Scientist: What surface does the binder cover on this target, an RNase H type-1 domain-containing protein from Aromia moschata?

Colleague: It spans a helical face that mixes hydrophobic and charged side chains, a neighbouring strand and a proline-rich loop. However plausible they look, all the structures and binding effects here are predictions, not measurements.

Scientist: Here is the target sequence: MESSVNHTDGSKIGDKAGAGVYGKIKRTKLSFALGSYGSVFQAEIYAILACGMEILKTAPKRRTIQICTDSQAALMAIESSKVKSRPVLDCKKILNGLASCNRVILTWVPGHSGVPGNEEADRLARLGSIGYPIGPEPILGVPYGGFNHERAPKGAA

The starting binder is this nanobody: QVQLVESGGGLVRTGGSLRLSCAASGSSFSLPYPKWYRQAPGLQREWIATIFSLGIKQYASSVEGRFTGSRENEETVYLYLNNLEPEDTAVYYCEVFNVDELRAYWGQGTQVTVSS

In silico complex, binder last:
Amino acid sequence: MESSVNHTDGSKIGDKAGAGVYGKIKRTKLSFALGSYGSVFQAEIYAILACGMEILKTAPKRRTIQICTDSQAALMAIESSKVKSRPVLDCKKILNGLASCNRVILTWVPGHSGVPGNEEADRLARLGSIGYPIGPEPILGVPYGGFNHERAPKGAA
Amino acid sequence: QVQLVESGGGLVRTGGSLRLSCAASGSSFSLPYPKWYRQAPGLQREWIATIFSLGIKQYASSVEGRFTGSRENEETVYLYLNNLEPEDTAVYYCEVFNVDELRAYWGQGTQVTVSS
């Protein structure tokens, strides 16, 4: 597996903002509810930030990692030499960290592009806007004395 | 070297409450983007809460309305567990992604046991 393509999106429905992340190859799905205090710009930034953090947890090396966003404002903020917010600074640090061992490409795509991955990220962002977040799966080295491999049912519905 | 320490677990009766804390040990360590997970016996570890900056918080549906996360400061976060049920019995973990080191840290966990 030489490369991965990851899609991020931010959304606002009414006064509620949400963010989405979709990675087809790892089947990563994240949905964030930012609530009434979040803007679409913040949602876009948090989507990219969360995407980068999850990729870093897999410790990739010698990969081509593409992160697609439909927010030119987010791209401009991340590429700017003047950083005015902590989440943007954190994005820059994460992406530069990935780039130390990988080829990292932050790509602008037009919104509603018809690409299935972009449409899935948009769906996840809208889910977050309406209050249905999807949190990350843990990425573990097994803690000493920790997880046992059993076929137990996941908690009762 | 940074370590996360969870504390505040214990034995409590159904309907009781506990406050868990997650603190970083190490000078000048910030707790950006802390998350809470739990692992019940025989089950996989599951996400239950995330605390974002600016007071934005998210909870899994299984705990929403009963659990509340809060940030005390840059080095300590809390998880308030209310109206506890036997199904909440688990080891509770915090995870923090350290952006400066570009890695995630996990604590050793704190046991919560809810008796009938």
């Amino acid at each position: 597996m030489e490369s991965s393509v990851n899609h991020t999106d931010g959304s606002k429905i009414g006064d509620k903002a949400g963010a989405g992340v979709y990675g087809k190859i790892k089947r990563t799905k994240l949905s964030f509810a930012l609530g009434s205090y979040g803007s679409v710009f913040q949602a876009e930034i948090y989507a990219i930030l969360a995407c980068g953090m999850e990729i870093l947890k897999t410790a990739p090396k010698r990969r081509t990692i593409q992160i697609c966003t439909d927010s030119q404002a987010a791209l401009m903020a991340i590429e700017s030499s003047k950083v005015k917010s902590r989440p943007v600074l954190d994005c820059k640090k994460i992406l530069n960290g990935l780039a130390s061992c990988n080829r990292v490409i932050l790509t602008w795509v037009p919104g509603h592009s018809g690409v299935p991955g972009n449409e899935e990220a948009d769906r996840l962002a809208r889910l977050g806007s309406i209050g249905y977040p999807i949190g990350p799966e843990p990425i573990l080295g097994v803690p000493y004395g920790g997880f046992n491999h059993e076929r137990a049912p996941k908690g009762a519905a | 070297q940074v370590q996360l320490v969870e504390s505040g677990g214990g034995l409590v009766r159904t309907g009781g409450s506990l406050r868990l804390s997650c603190a970083a040990s190490g000078s000048s360590f910030s707790l950006p983007y802390p998350k809470w997970y739990r692992q019940a016996p025989g089950l996989q570890r599951e996400w239950i809460a995330t605390i974002f900056s600016l007071g934005i918080k998210q909870y899994a549906s299984s705990v929403e309305g009963r659990f509340t996360g809060s940030r005390e400061n840059e080095e300590t976060v809390y998880l308030y567990l209310n109206n506890l049920e036997p199904e909440d019995t688990a080891v509770y973990y915090c995870e923090v992604f350290n952006v400066d080191e570009l890695r995630a840290y996990w604590g050793q966990g704190t046991q919560v046991t809810v008796s009938s």

How does it sit?

Colleague: Numbering sequentially along each chain, with no antibody scheme, the binder's CDR1 and CDR3 lie against the helices, around target M53, D90 and I94. CDR2 reaches target F32, L34 and Y46, and the framework covers the loop around target P136. Each step edits the incumbent, the best design so far, and is compared with it.

Scientist: What does I56K do, in the binder's CDR2?

Colleague: It is predicted to impair binding, so the starting design stays. The isoleucine rests against target L34, whereas the lysine variant cannot be placed reliably. A charge probably suits that hydrophobic neighbour poorly.

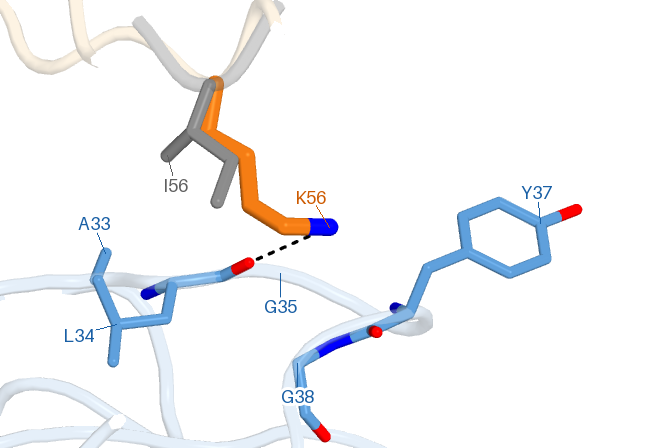
I56K near target A33, L34 and Y37, with the old side chain gray, the new one orange and target residues blue. Only one of the repeated predictions is pictured each time, with dashes for its possible hydrogen bonds; the text follows the consensus of the predictions, so the two can differ.

Scientist: And S53D, in the same loop?

Colleague: That edit is predicted to improve binding and is carried forward. The serine hydrogen-bonds to target Y46, while the aspartate, in a shifted pose, has no consistent partner. The contacts don't explain the gain.

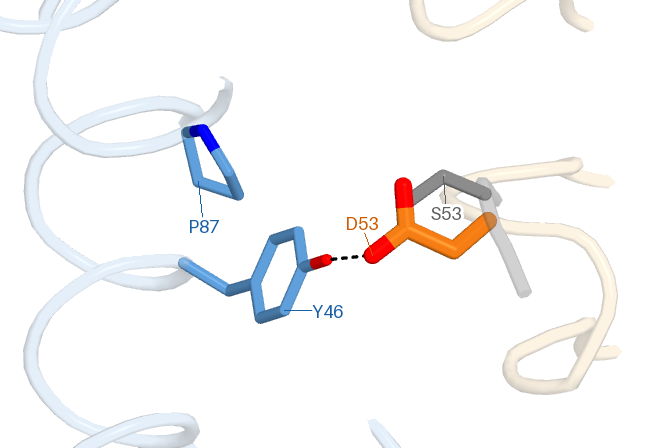
S53D beside target Y46 and P87.

Scientist: How does P32R fare in CDR1?

Colleague: Binding is predicted to improve, making this the incumbent. The proline only grazes target R86 and D90. Arginine lies along R86 and forms a salt bridge with D90. That pairing seems to outweigh both the like charge of R86 and the contacts with target P133 and K57 lost as the binder shifts.

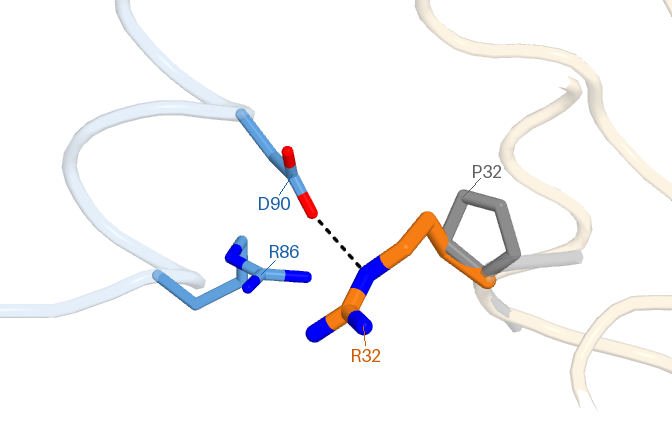
P32R with target R86 and D90.

Scientist: What about I56F in CDR2?

Colleague: The predictions show improved binding, and the edit is kept. Where isoleucine meets only target L34, phenylalanine also reaches A33 and Y46. The pose adjusts, and binder Q58 regains target P133. A broad nonpolar ring probably covers this patch more fully.

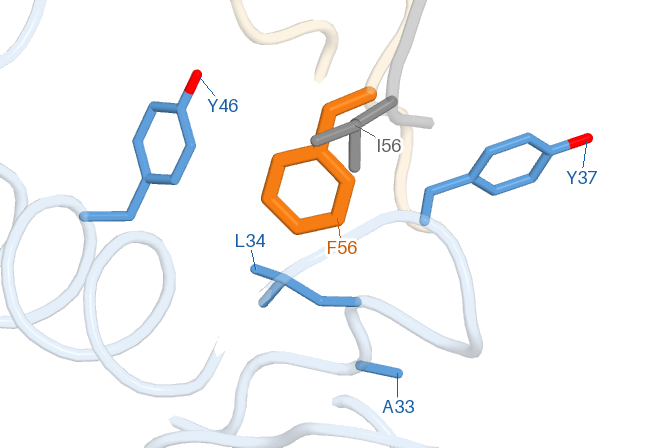
I56F among target A33, L34, Y37 and Y46.

Scientist: What happens with V99M in CDR3?

Colleague: Predicted binding is essentially unchanged, so valine stays. Methionine keeps the valine's contacts with target D90 and K93 and adds I94. But the pose moves, binder F97 loses I94, and binder D100 loses its salt bridge to K93. The gains and losses may cancel.

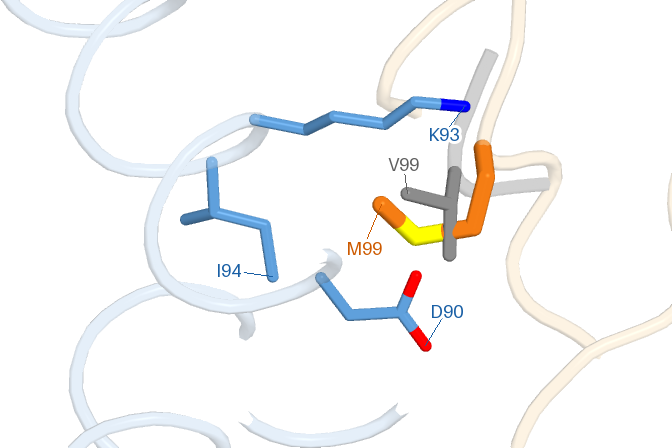
V99M next to target D90, K93 and I94.

Scientist: And Y33F, in CDR1?

Colleague: It is predicted to impair binding severely and is dropped. The tyrosine sits against target L49 and M53 and hydrogen-bonds to D90. Phenylalanine lacks only the hydroxyl, yet no dependable pose emerges, which suggests that this bond helps anchor the binder.

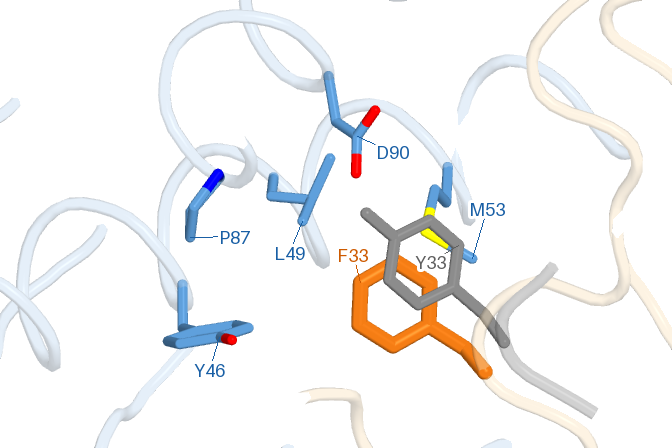
Y33F near target L49, M53 and D90.

Scientist: What does the step to V99I give?

Colleague: A predicted improvement in binding, and a new incumbent. Isoleucine adds target I94 to the valine's D90 and K93 contacts, as methionine does, but without displacing its neighbours. Its compact, branched shape may be the difference. Binder D53 also now forms a salt bridge with target R86.

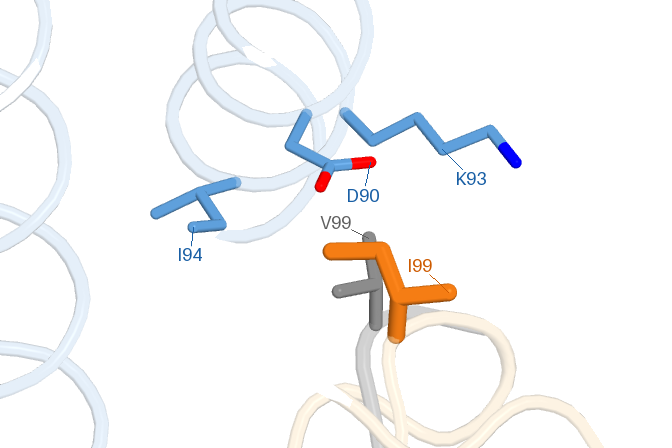
V99I against target D90, K93 and I94.

Scientist: How about Y33P?

Colleague: Predicted binding is greatly impaired, and tyrosine remains. The variant has no trustworthy placement. Proline offers neither a long aromatic side chain for target L49 and M53 nor a hydroxyl for D90, and it may also distort CDR1.

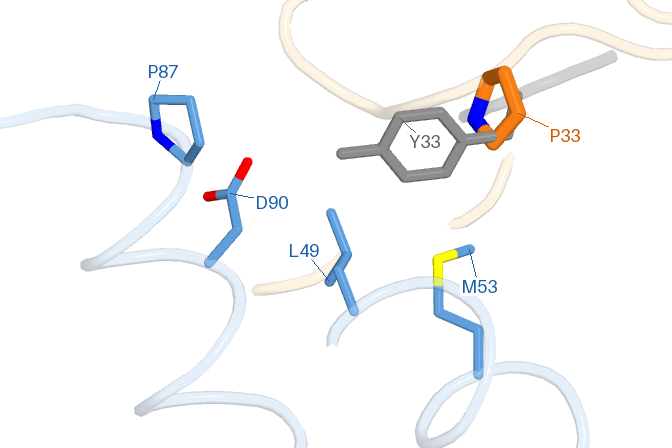
Y33P with target L49, M53, P87 and D90.

Scientist: What comes of Q58E, at the end of CDR2?

Colleague: It is predicted to impair binding sharply, so it is discarded. Like glutamine, glutamate touches target F32 and P133 and hydrogen-bonds to the A33 backbone. However, the pose shifts: binder Y37 loses its hold on target P136, and binder F56 trades target A33 for target Y37. Burying a charge here may be costly, though the local contacts hardly explain so large an effect.

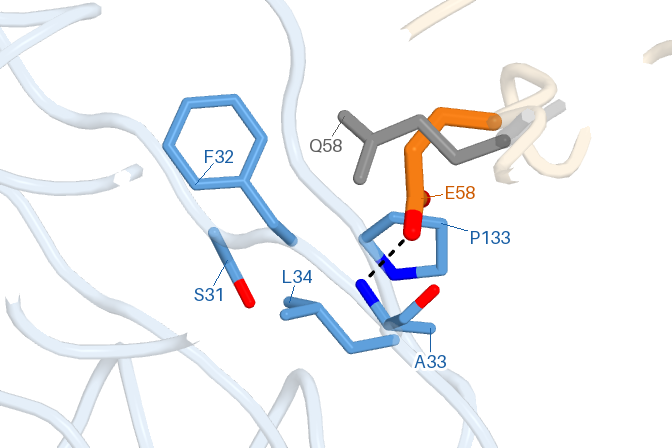
Q58E beside target F32, A33 and P133.

Scientist: And D53W in CDR2?

Colleague: A large impairment of binding is predicted, and the incumbent stands. The aspartate by now has a backbone hydrogen bond to target Y46 and the salt bridge to R86, despite the like charge of D90 nearby. Tryptophan finds no lasting contact, and the binder shifts. It cannot pair with the arginine and may be too bulky.

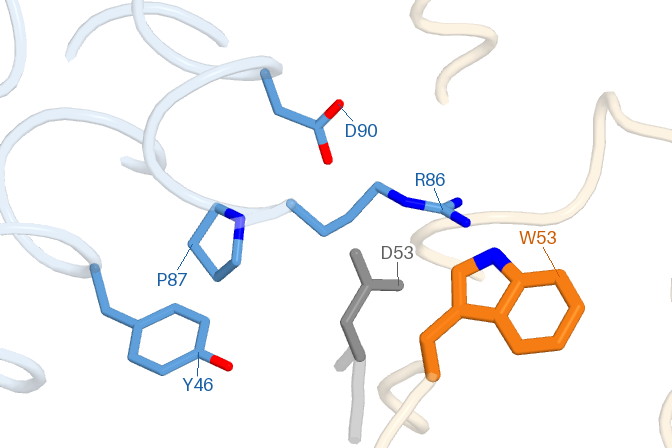
D53W near target Y46, R86, P87 and D90.

Scientist: What does R32W do in CDR1?

Colleague: That edit is predicted to impair binding, so arginine is retained. Its salt bridge to target D90 and its contact with R86 disappear, and tryptophan settles on nothing in their place. As the pose changes, binder D53 loses R86 too. This charged patch seems to reward a complementary charge more than size.

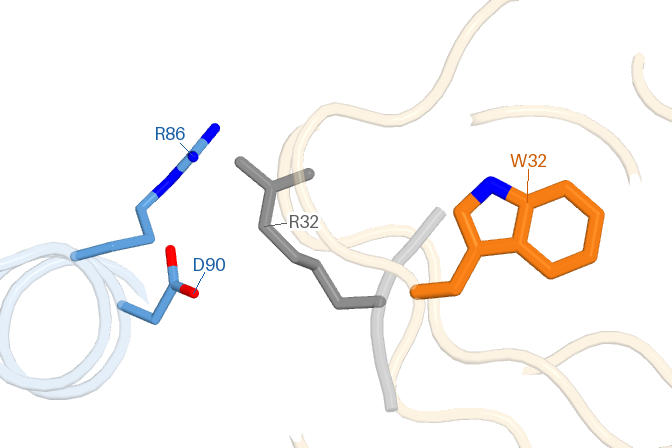
R32W by target R86 and D90.

Scientist: How does D53L compare with the incumbent?

Colleague: It is predicted to impair binding heavily and is set aside. Leucine preserves the backbone bond to target Y46 and touches R86 and P87, but the salt bridge is gone, and binder F56 slips off target A33. Nonpolar contact apparently cannot replace the charge pair.

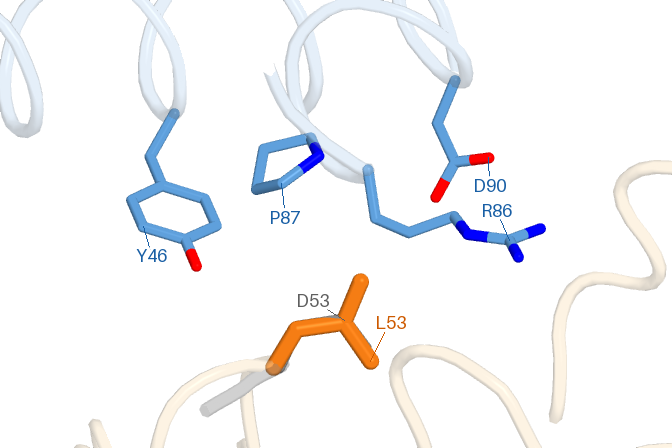
D53L among target Y46, R86, P87 and D90.

Scientist: What about Y33F now that the incumbent carries I99?

Colleague: Binding is again predicted to be severely impaired, so tyrosine stays. This time there is a pose to inspect: the ring still meets target L49 and M53 but loses D90. Binder D53 also parts from target R86, and binder F56 from A33. The hydroxyl may help position the surrounding interface.

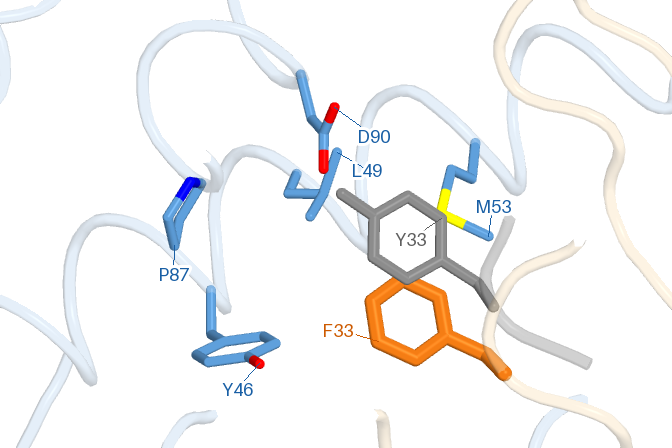
Y33F alongside target L49, M53 and D90.

Scientist: What is the outcome of F56D in CDR2?

Colleague: Impaired binding is predicted, and phenylalanine is kept. Aspartate retains target L34 but reaches neither A33 nor Y46. Binder Y33 and F52 pick up Y46 and L34 respectively, apparently without making up the loss. With lysine also unfavorable, the site seems to prefer a nonpolar group to either charge.

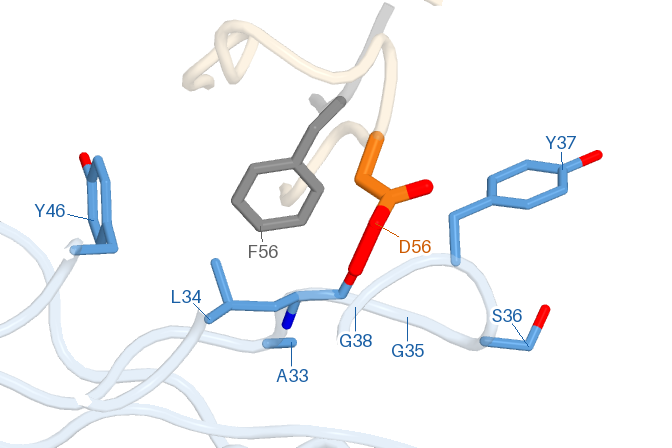
F56D near target A33, L34 and Y46.

Scientist: And D53I?

Colleague: The edit is predicted to impair binding greatly and goes no further. Isoleucine touches target R86, but both the salt bridge and the backbone bond to Y46 are lost as the pose moves. Tryptophan, leucine and isoleucine differ in shape, so their shared lack of a negative charge is a plausible cause.

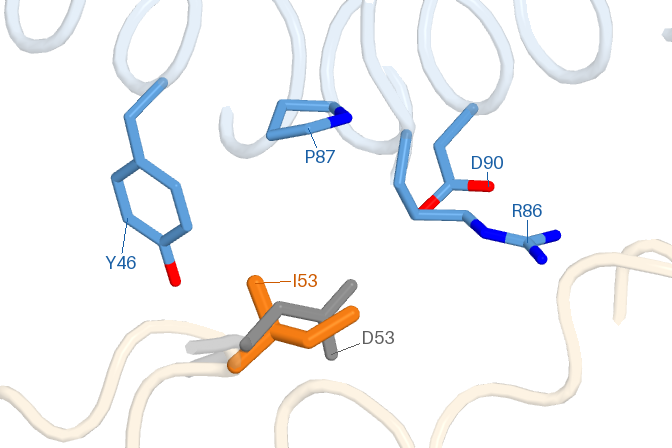
D53I with target Y46, R86, P87 and D90.

Scientist: What does L102Q do in CDR3?

Colleague: Predicted binding suffers a major impairment, leaving the incumbent in place. The leucine nestles against target L56 and I94, while the glutamine variant's placement is uncertain. A polar amide is probably a poor partner for those hydrocarbon side chains.

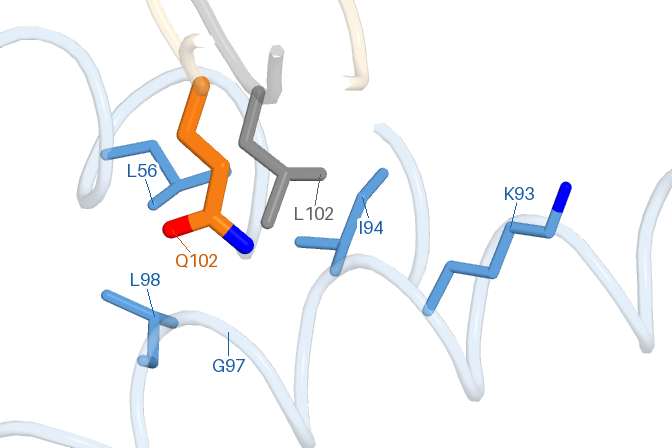
L102Q, with the variant laid onto the earlier design's pose, near target L56, I94 and L98.

Scientist: How does Y33H fare?

Colleague: It is predicted to impair binding severely and is not adopted. No convincing pose is found. Histidine can hydrogen-bond, but it is shorter and more polar than tyrosine, so it may be unable to reach target D90 while covering L49 and M53.

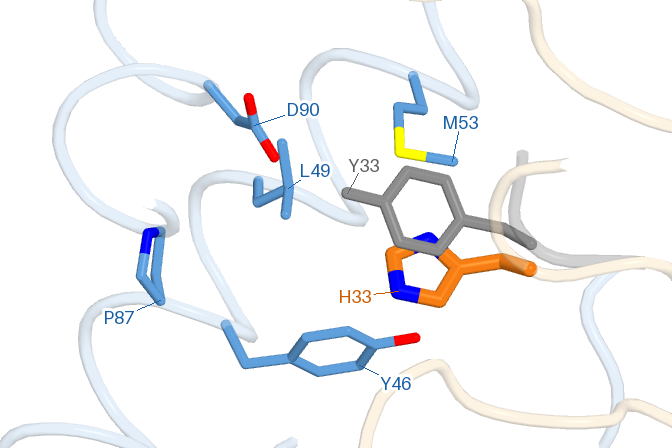
Y33H near target L49, M53 and D90.

Scientist: And L102I?

Colleague: Binding is predicted to be impaired, though less than with glutamine, and leucine stays. Isoleucine keeps target L56 but exchanges I94 for K93 and G97, and binder Y37 loses its hydrogen bond to the target's P136 backbone. Branching pattern seems to matter here as well as hydrophobicity.

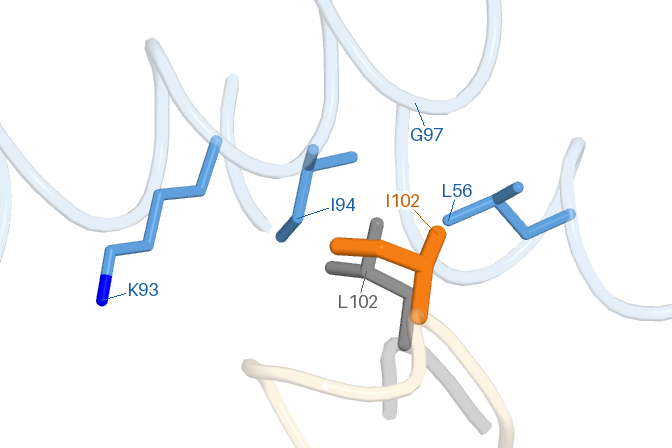
L102I among target L56, K93, I94 and G97.

Scientist: Which design is best overall?

Colleague: The one carrying P32R/S53D/I56F/V99I. It is predicted to bind far better than the starting design, although confidence in its modelled interface is only moderate.

Its sequence is: QVQLVESGGGLVRTGGSLRLSCAASGSSFSLRYPKWYRQAPGLQREWIATIFDLGFKQYASSVEGRFTGSRENEETVYLYLNNLEPEDTAVYYCEVFNIDELRAYWGQGTQVTVSS

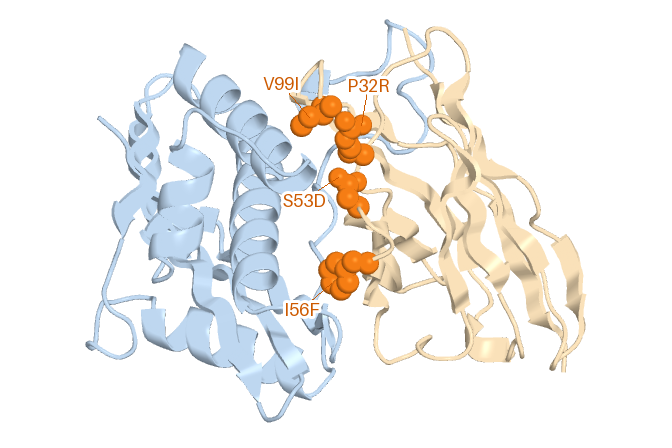
The whole final complex, with the target pale blue, the binder pale orange and the side chains that differ from the start as orange spheres.

Scientist: So what does this target want from a binder?

Colleague: Around target R86 and D90, the predictions favor matched polar partners: arginine at binder position 32 for D90, aspartate at 53 for R86, and tyrosine at 33, whose ring covers L49 and M53 while its hydroxyl bonds to D90. Along target L56 and I94, they favor well-fitted hydrophobic side chains, with isoleucine at binder 99 and leucine at 102. By the strand, they favor phenylalanine at binder 56 and neutral glutamine at 58.

Binder F97, the salt bridges from E95 and D100 to target K57 and K93, and the framework's contacts with the proline-rich loop also contribute to the modelled interface, but no step tests them directly.

The predictions argue against charge at binder 56, glutamate at 58, hydrophobic replacements at 32 or 53, a polar or differently branched side chain at 102, and any loss of the tyrosine's reach or hydroxyl at 33.